Target, the PCI domain of the Saccharomyces cerevisiae 26S proteasome regulatory subunit RPN3: ARYFFYLSKINAIQLDYSTANEYIIAAIRKAPHNSKSLGFLQQSNKLHCCIQLLMGDIPELSFFHQSNMQKSLLPYYHLTKAVKLGDLKKFTSTITKYKQLLLKDDTYQLCVRLRSNVIKTGIRIISLTYKKISLRDICLKLNLDSEQTVEYMVSRAIRDGVIEAKINHEDGFIETTELLN

Starting binder, a 124-residue nanobody (VHH): QVQLVESGGGMVQPGGSLRLSCAASGFTFYDYELSWVRRAPGKGPEWVSTIIPKFNYTSYADSVKGRFTISRDNAKNTLYLQMNSLKPEDTALYYCTAEELFKSWDSTGPDPYWGQGTQVTVSS

A model of the two together, with the target as the first chain:
């Protein structure tokens, strides 16, 4: 079981989240489910949550209600909520509030990677809400430092197919081309 | 409906003490994450302390550790922040917040709930 746990972590660090997910599921499945294994199961579920979020999946709420898991998974519940809502303020405060626990869990660096997932979700939500919106307004809504950062992130979101929009670089706004839905 | 009302702020000399209170209504504390957050002039919110009754868990920001103590009185449905050895840097508007844990992803309403804040000023 521990072998699969470490394989999962290595693959997640190397950005192979699909393989990491297969290994962490195997680690959890093969672990004994008794009181002596509780710490390992808690650690494995923490890693599993991180991997699911990095893949773009949102764990069901029942994942956090598992027996003896609520306390151990609390920081990850908050991270999941931030990712689902695209809420960068909540994400940042969660990382700050729970930094020492995440470092102890050896998941801190993986959790910090979720910032880009939060921003992508936030950009997608804005694109579905507004036909036209300025880069400055996006900056304010997402609590980002500069319009240049927003412009870069939106360009990446367009390139990656996360949103369908065009950037008017001259006037500093975006217009969505998503007339469907 | 959830309401949070802070009180106990005021002016105090450096090295002094204050106790802030947050009276809550519309819920009981057990399933909530309760926090104090402060906002200094011209700055964004800074997390101060958290208590989670369900897990018997408390935590503090490094800047206040050893000087501030978070507590609650379940019978009075009141959250407290005991602030000792106050410094000018502690001057801020102090808010209490309440976040219901593990609620449905589709739930609506404020998340977290915020009080109106109580002003603490530390100056000579």
């Amino acid at each position: 079981a521990r072998y699969f746990f470490y394989l999962s972590k290595i693959n997640a660090i190397q950005l192979d989240y699909s393989t990491a997910n297969e290994y962490i599921i195997a680690a959890i499945r093969k672990a004994p489910h008794n009181s002596k294994s509780l710490g390992f199961l808690q650690q494995s579920n923490k890693l599993h949550c991180c991997i699911q979020l990095l893949m773009g999946d949102i764990p069901e709420l029942s994942f956090f209600h598992q027996s003896n898991m609520q306390k151990s998974l609390l920081p990850y519940y908050h991270l999941t909520k931030a990712v689902k809502l695209g809420d960068l303020k909540k994400f940042t405060s969660t990382i700050t509030k729970y930094k020492q626990l995440l470092l102890k869990d050896d998941t801190y660096q993986l959790c910090v990677r979720l910032r880009s997932n939060v921003i992508k979700t936030g950009i997608r939500i804005i694109s579905l809400t507004y036909k036209k919106i300025s880069l400055r307004d996006i900056c304010l809504k997402l609590n980002l430092d500069s319009e240049q950062t927003v412009e870069y992130m939106v360009s990446r979101a367009i390139r990656d197919g996360v949103i369908e929009a065009k950037i008017n670089h001259e006037d500093g706004f975006i217009e969505t081309t998503e007339l469907l839905n | 409906q959830v309401q949070l009302v802070e009180s106990g702020g005021g002016m105090v000399q450096p090295g002094g003490s204050l106790r802030l209170s947050c009276a809550a209504s519309g819920f009981t504390f057990y399933d909530y994450e309760l926090s104090w957050v402060r906002r200094a002039p011209g700055k964004g919110p800074e997390w101060v302390s958290t208590i989670i009754p369900k897990f018997n868990y408390t935590s503090y920001a490094d800047s206040v550790k050893g000087r501030f103590t978070i507590s609650r009185d379940n019978a009075k449905n009141t959250l407290y922040l005991q602030m000792n050895s106050l410094k000018p840097e502690d001057t801020a508007l102090y808010y209490c917040t309440a976040e219901e844990l593990f609620k449905s992803w589709d739930s609506t309403g404020p998340d977290p709930y915020w009080g109106q804040g109580t002003q603490v000023t530390v100056s000579s």

The site is mostly helical. It combines the target's hydrophobic and aromatic L61, F64, L74, Y77, Y98 and L101 with polar residues such as Q70 and H78 and the lysines K71, K81, K84, K90 and K97. The starting binder meets it with F55 and Y57 from CDR2 and L101, F102 and W105 from CDR3, while its E33, E99 and D111 pair with lysines. Numbering is sequential along each chain and follows no antibody scheme.

The structures and binding outcomes here are all computational predictions, not experimental measurements. Each round mutates the running best and is compared with it.

Round 1 makes F102W and W105Q in CDR3. F102 lies against the target's F64, H65, Q70, L74 and Y77, while W105 covers target L61, F64, Y77, T80, K81 and K84 and hydrogen-bonds to the P59 backbone. By the model, the mutant is far less likely to bind, and it is dropped. No reliable pose emerges. Crowding at 102 or loss of the broad ring at 105 could each be responsible.

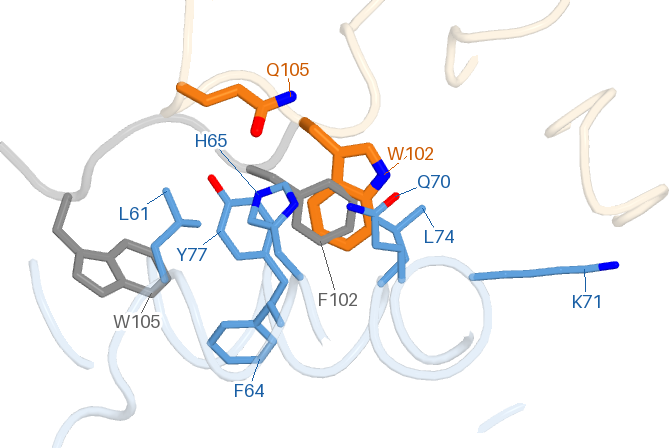
F102W and W105Q, with old side chains in gray, new ones in orange, and target residues including F64, L74 and Y77 in blue. In every panel, a dashed line is a polar contact in that particular model; the text counts only contacts that most of the models share.

Round 2 tries F29L in CDR1, where F29 has no lasting contact with the target. The model finds this design more likely to bind, and it becomes the running best. L29 makes no lasting contact either, so the interface does not explain the gain. An effect on how the loop sits is possible.

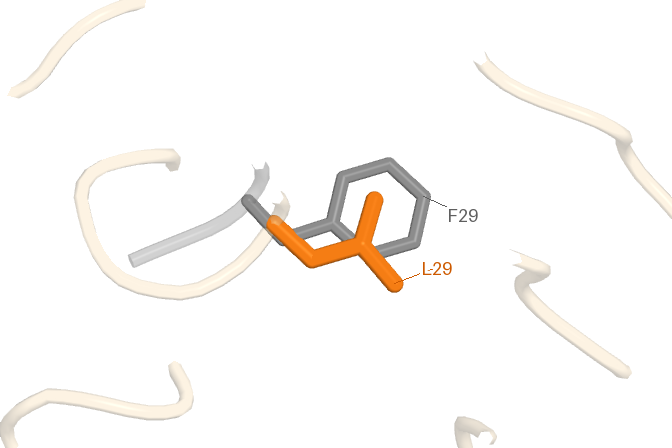
F29L, with no target residue near enough to draw.

Round 3 brings P53I to CDR2, replacing a proline that does not engage the target. The modeled chance of binding is about the same, so P53 stays. I53 is also out of contact, and the position seems tolerant, although the neighboring K54 loses its hydrogen bond to target Q70.

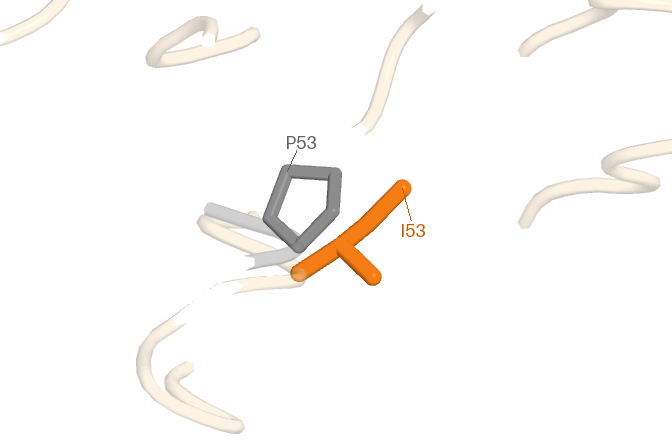
P53I, with no target residue within drawing range.

Round 4 pairs I52V in CDR2 with K103R in CDR3. I52 grazes target L74 and Y98, and K103 hydrogen-bonds through its backbone to target Y77. The pair is about as likely to bind as the running best, by the model, and is not kept. V52 settles against L74, and R103 retains the backbone bond, which needs no particular side chain. Elsewhere, binder Y57 gains a hydrogen bond and F55 loses one, so small effects may cancel.

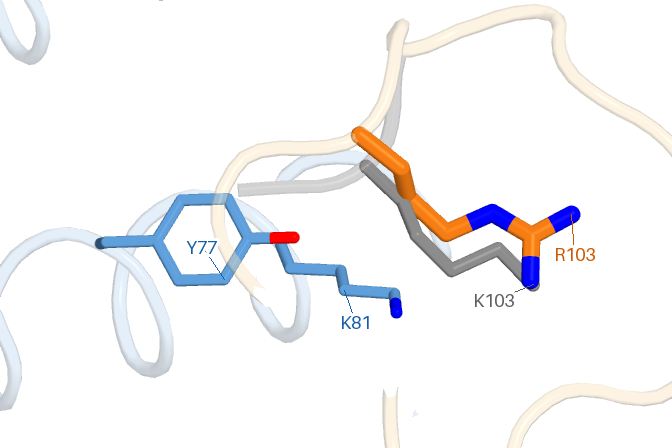
K103R beside target Y77 and K81.

Round 5 makes E99Y in CDR3. In the running best, E99 forms salt bridges with target K81 and K90. Binding becomes less likely in the model, and E99 stays. Y99 hydrogen-bonds to target Y77 and rests against Y77 and H78, while binder D111 picks up K90. These contacts apparently do not repay the loss of a negative charge among lysines.

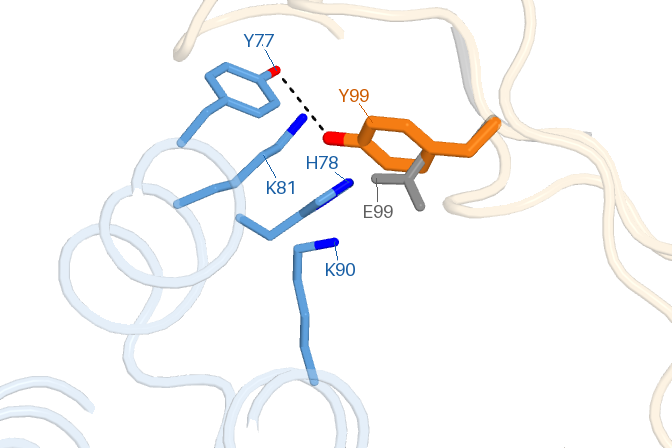
E99Y among target Y77, H78, K81 and K90.

Round 6 combines P53I with S104D in CDR3. P53 has no steady partner on the target, and S104 only brushes target L61. This design is predicted to be more likely to bind, and both mutations carry forward. I53 stays out of contact, D104 still just brushes L61, and binder W105 loses its bond to the target's P59 backbone, so the contacts offer no explanation. Since P53I alone changed little, S104D probably matters, alone or with I53, perhaps by adding negative charge near a lysine-rich surface.

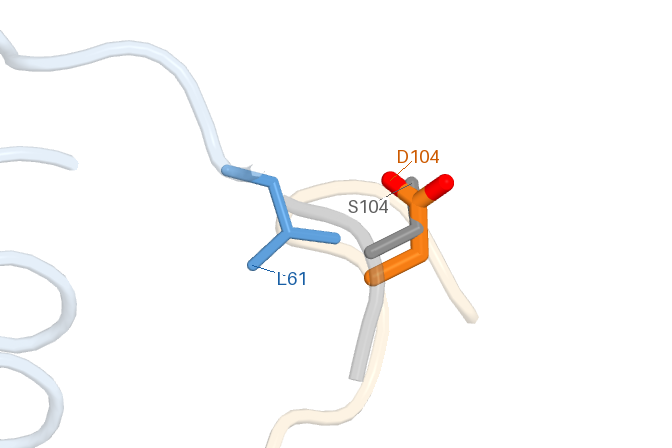
S104D next to target L61.

Round 7 tests I52V with K103P. I52 lightly touches target L74 and Y98, and the K103 backbone bonds to target Y77. The model sees little change in the likelihood of binding, and the running best stands. V52 meets L74, while P103 keeps the Y77 bond and leans on target H78. Binder Y57 and S59 gain bonds to the target's K97 backbone, but binder E33, L101 and F102 each give up contact, which suggests an even trade.

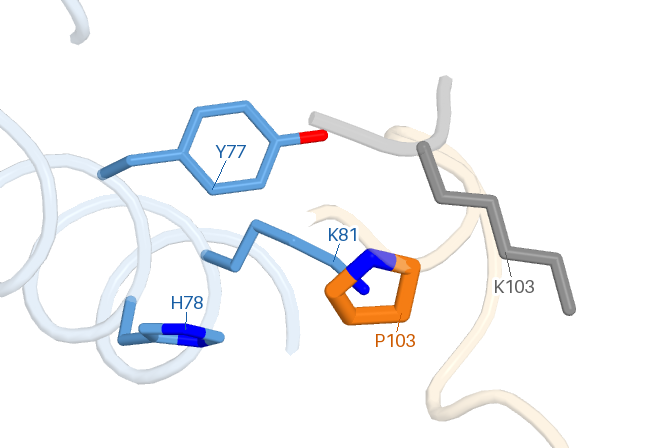
K103P with target Y77, H78 and K81.

Round 8 makes E33N in CDR1 and W105F. E33 hydrogen-bonds to target H78 and Y98 and forms a salt bridge with K97, while W105 spans the target patch around F64, Y77 and K84. The predicted likelihood of binding falls sharply, and neither is kept. The model cannot place this binder with confidence. The lost charge, the smaller ring or both may be the cause.

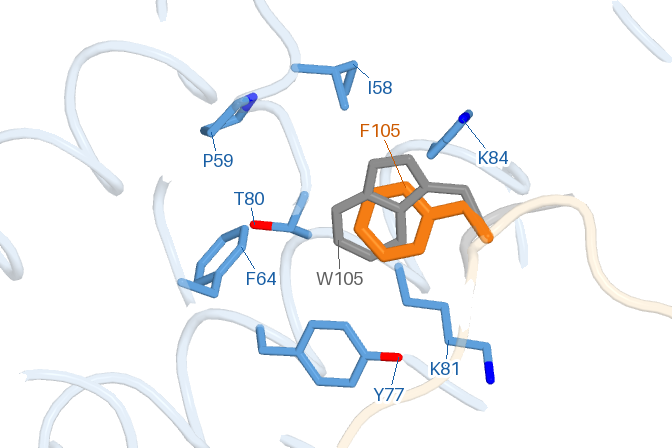
W105F amid target residues including F64, Y77, T80, K81 and K84.

Round 9 tries K103R alone, at the residue whose backbone bonds to target Y77. By the model, it is less likely to bind, so K103 remains. R103 preserves that bond, but binder Y57 comes away from target Y98 and L101, even as binder T50 and E99 gain contacts. The bulkier arginine may shift the binder at the expense of that hydrophobic packing.

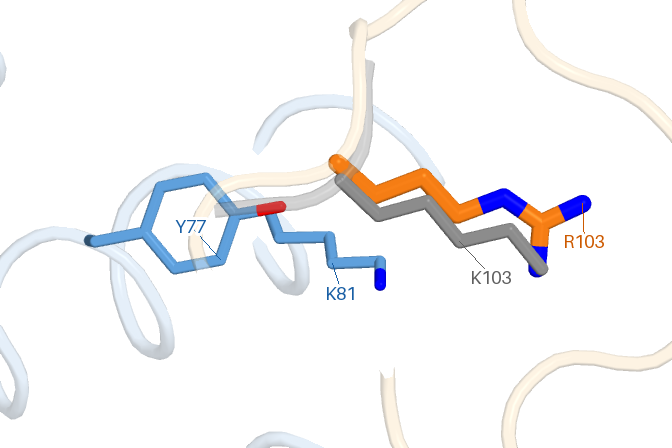
K103R near target Y77 and K81.

Round 10 introduces T50Q in CDR2, where T50 just reaches target K97. The model rates the result less likely to bind, and it is set aside. Q50 hydrogen-bonds to target Y98, but binder E33 loses its salt bridge to K97 and Y57 loses its contact with Y98. The longer side chain seems to gain its bond by disturbing more useful ones nearby.

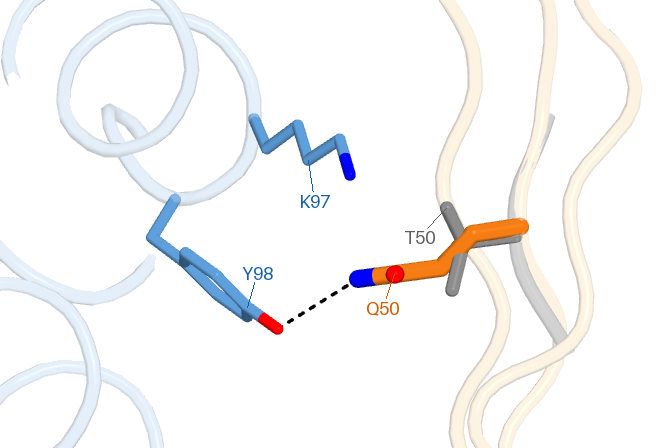
T50Q with target K97 and Y98.

Round 11 makes E33W and W105D. E33 ties together target H78, K97 and Y98, and W105 lies across target L61, F64, Y77, T80, K81 and K84. Binding is far less likely by the model, and the running best is unchanged. There is no dependable pose to inspect. Plausibly, a bulky ring fits poorly in the polar network and a small acid cannot cover the nonpolar patch, but their effects cannot be separated.

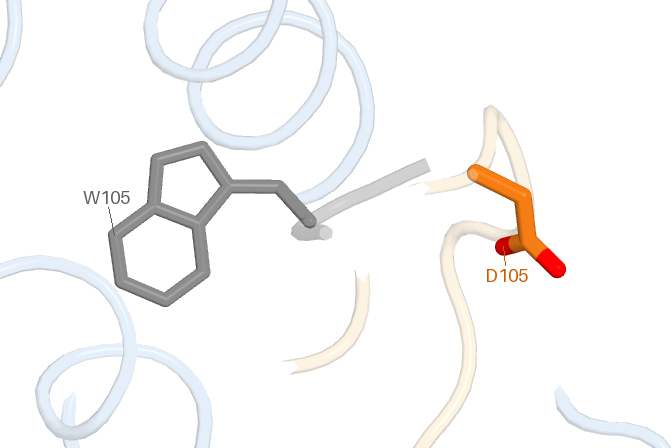
W105D, with the old binder laid onto the new pose and no target residue near enough to draw.

Round 12 joins F55W in CDR2 to K103P. F55 sits against target Q70, K71 and L74 and bonds through its backbone to K71, as K103 does to target Y77. The mutant comes out less likely to bind in the model and is dropped. W55 still touches K71 and L74 but loses Q70 and the backbone bond, while P103 behaves as in round 7. That earlier neutral result points toward a poor fit for the larger ring, though F55W is not tested alone.

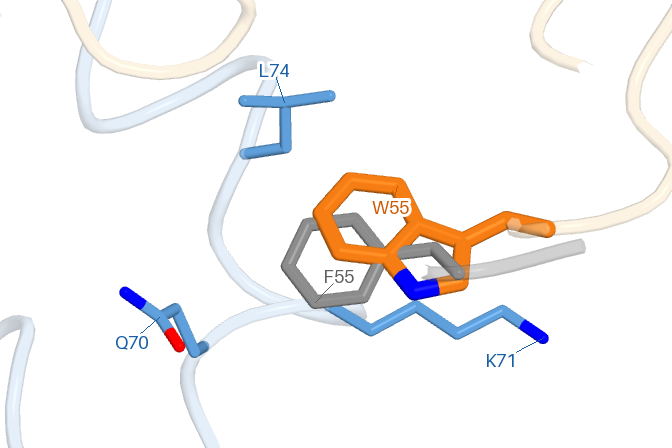
F55W against target Q70, K71 and L74.

Round 13 couples I52V with P112E in CDR3. I52 skims target L74 and Y98, and P112 has no steady target contact. By the model, this design is more likely to bind, and it becomes the running best. V52 rests on L74, and E112 just reaches target K97. Binder E33 now presses against Y98, framework W47 meets target T96, and Y57 bonds to the K97 backbone. A closer fit around valine and an acid near K97 could both contribute, though I52V gave no gain with its earlier partners.

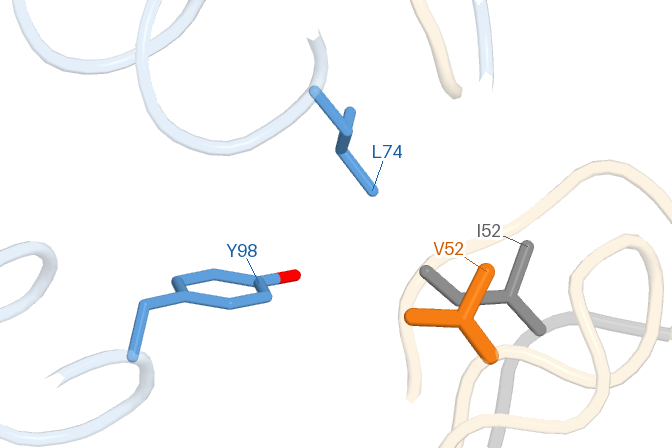
I52V with target L74 and Y98.

Round 14 makes K103V and D111E in CDR3. K103 has its backbone bond to target Y77, and D111 forms a salt bridge with target K81. The design is predicted to be about equally likely to bind and is not adopted. V103 keeps the bond, and E111 keeps the bridge while also lying along K81. Preserving both interactions probably explains the small effect.

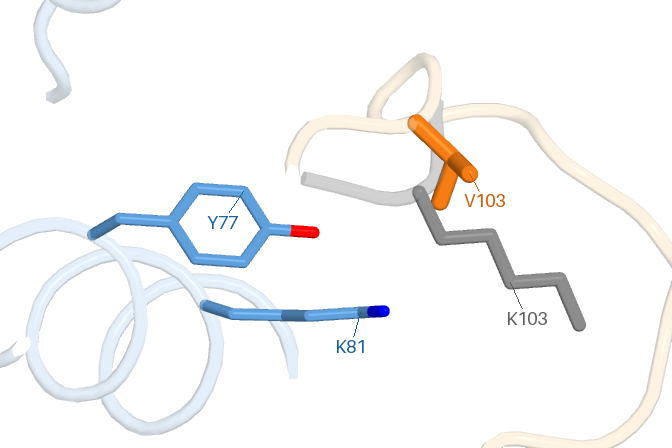
K103V beside target Y77 and K81.

Round 15 applies L29F and D104S, restoring two starting residues. L29 is away from the target, while D104 now rests against target L61. The model finds binding less likely, so L29 and D104 stay. F29 has no steady contact, S104 only grazes L61, and binder K103 and S59 lose hydrogen bonds to the target. This agrees with rounds 2 and 6 without showing which reversal costs more.

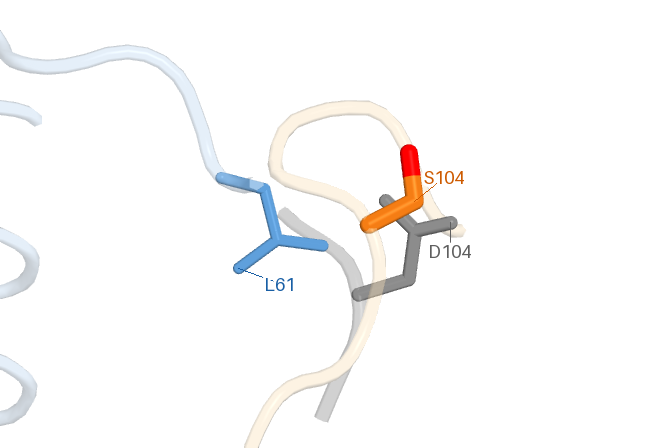
D104S next to target L61.

Round 16 tests V52S with K103R. V52 contacts target L74, and the K103 backbone bonds to target Y77. This pair is far less likely to bind, by the model, and is discarded. S52 loses touch with the target, while R103 keeps its bond but brings positive charge close to target K81. Binder Y57 and S59 also let go of the target's K97 backbone. Lost hydrophobic contact likely adds to the cost of arginine seen in round 9.

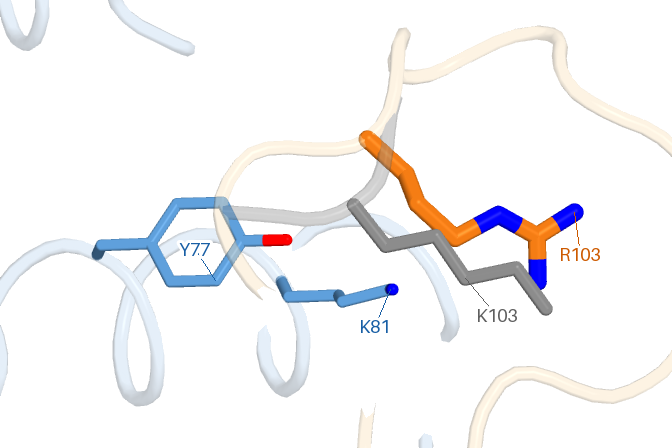
K103R shown with target Y77 and K81.

Round 17 makes F102H, changing the ring that lies among target F64, H65, Q70, L74 and Y77. The modeled likelihood of binding drops, and F102 stays. H102 retains H65, Q70 and Y77 but loses F64 and L74, suggesting that a smaller, more polar ring serves the hydrophobic side of this patch poorly.

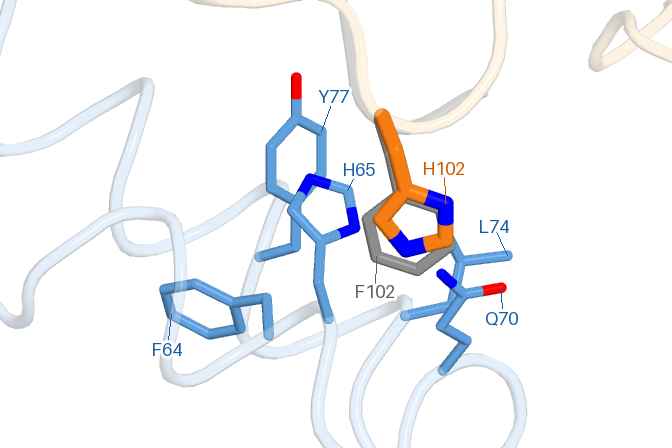
F102H among target F64, H65, Q70, L74 and Y77.

The overall best design carries F29L, I52V, P53I, S104D and P112E. By the model, it is far more likely to bind than the starting binder, and its interface is predicted with confidence.

Its sequence: QVQLVESGGGMVQPGGSLRLSCAASGFTLYDYELSWVRRAPGKGPEWVSTIVIKFNYTSYADSVKGRFTISRDNAKNTLYLQMNSLKPEDTALYYCTAEELFKDWDSTGPDEYWGQGTQVTVSS

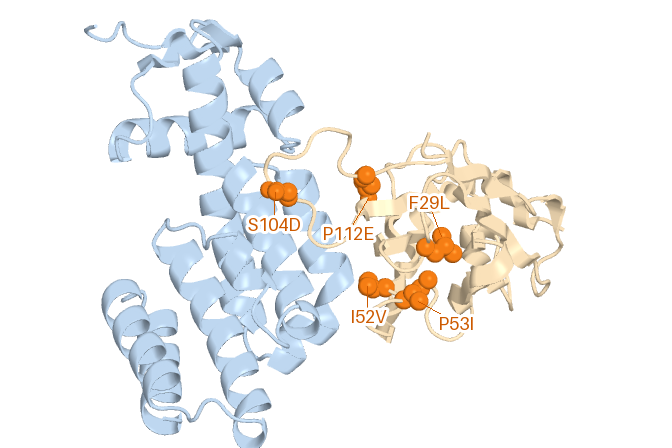
The final complex, with the target in pale blue, the binder in pale orange, and side chains that differ from the start as orange spheres.

Against this target, the predictions favor a binder that lays hydrophobic side chains on the helices and offers acids to the lysines. Binder F102 and W105 cover the surface around target F64 and Y77, while binder V52, F55 and L101 gather around target L74. Phenylalanine is favored at 102 and probably at 55, with a small or medium hydrophobic residue at 52. Every design that replaces W105 fares far worse in the model, although each also changes E33 or F102.

Binder E33, E99 and D111 pair with target K97, K90 and K81 respectively, and binder W47, Y57 and S59 add contacts around K97. Either acid appears to serve at 111. The favored design also has acids at 104 and 112, each introduced with another mutation, and leucine at 29, outside the interface. Position 103 bonds through its backbone and seems to tolerate valine or proline. The predictions argue against arginine there, glutamine at 50 and probably serine at 52, and against giving up a salt bridge or hydrophobic contact for a new hydrogen bond.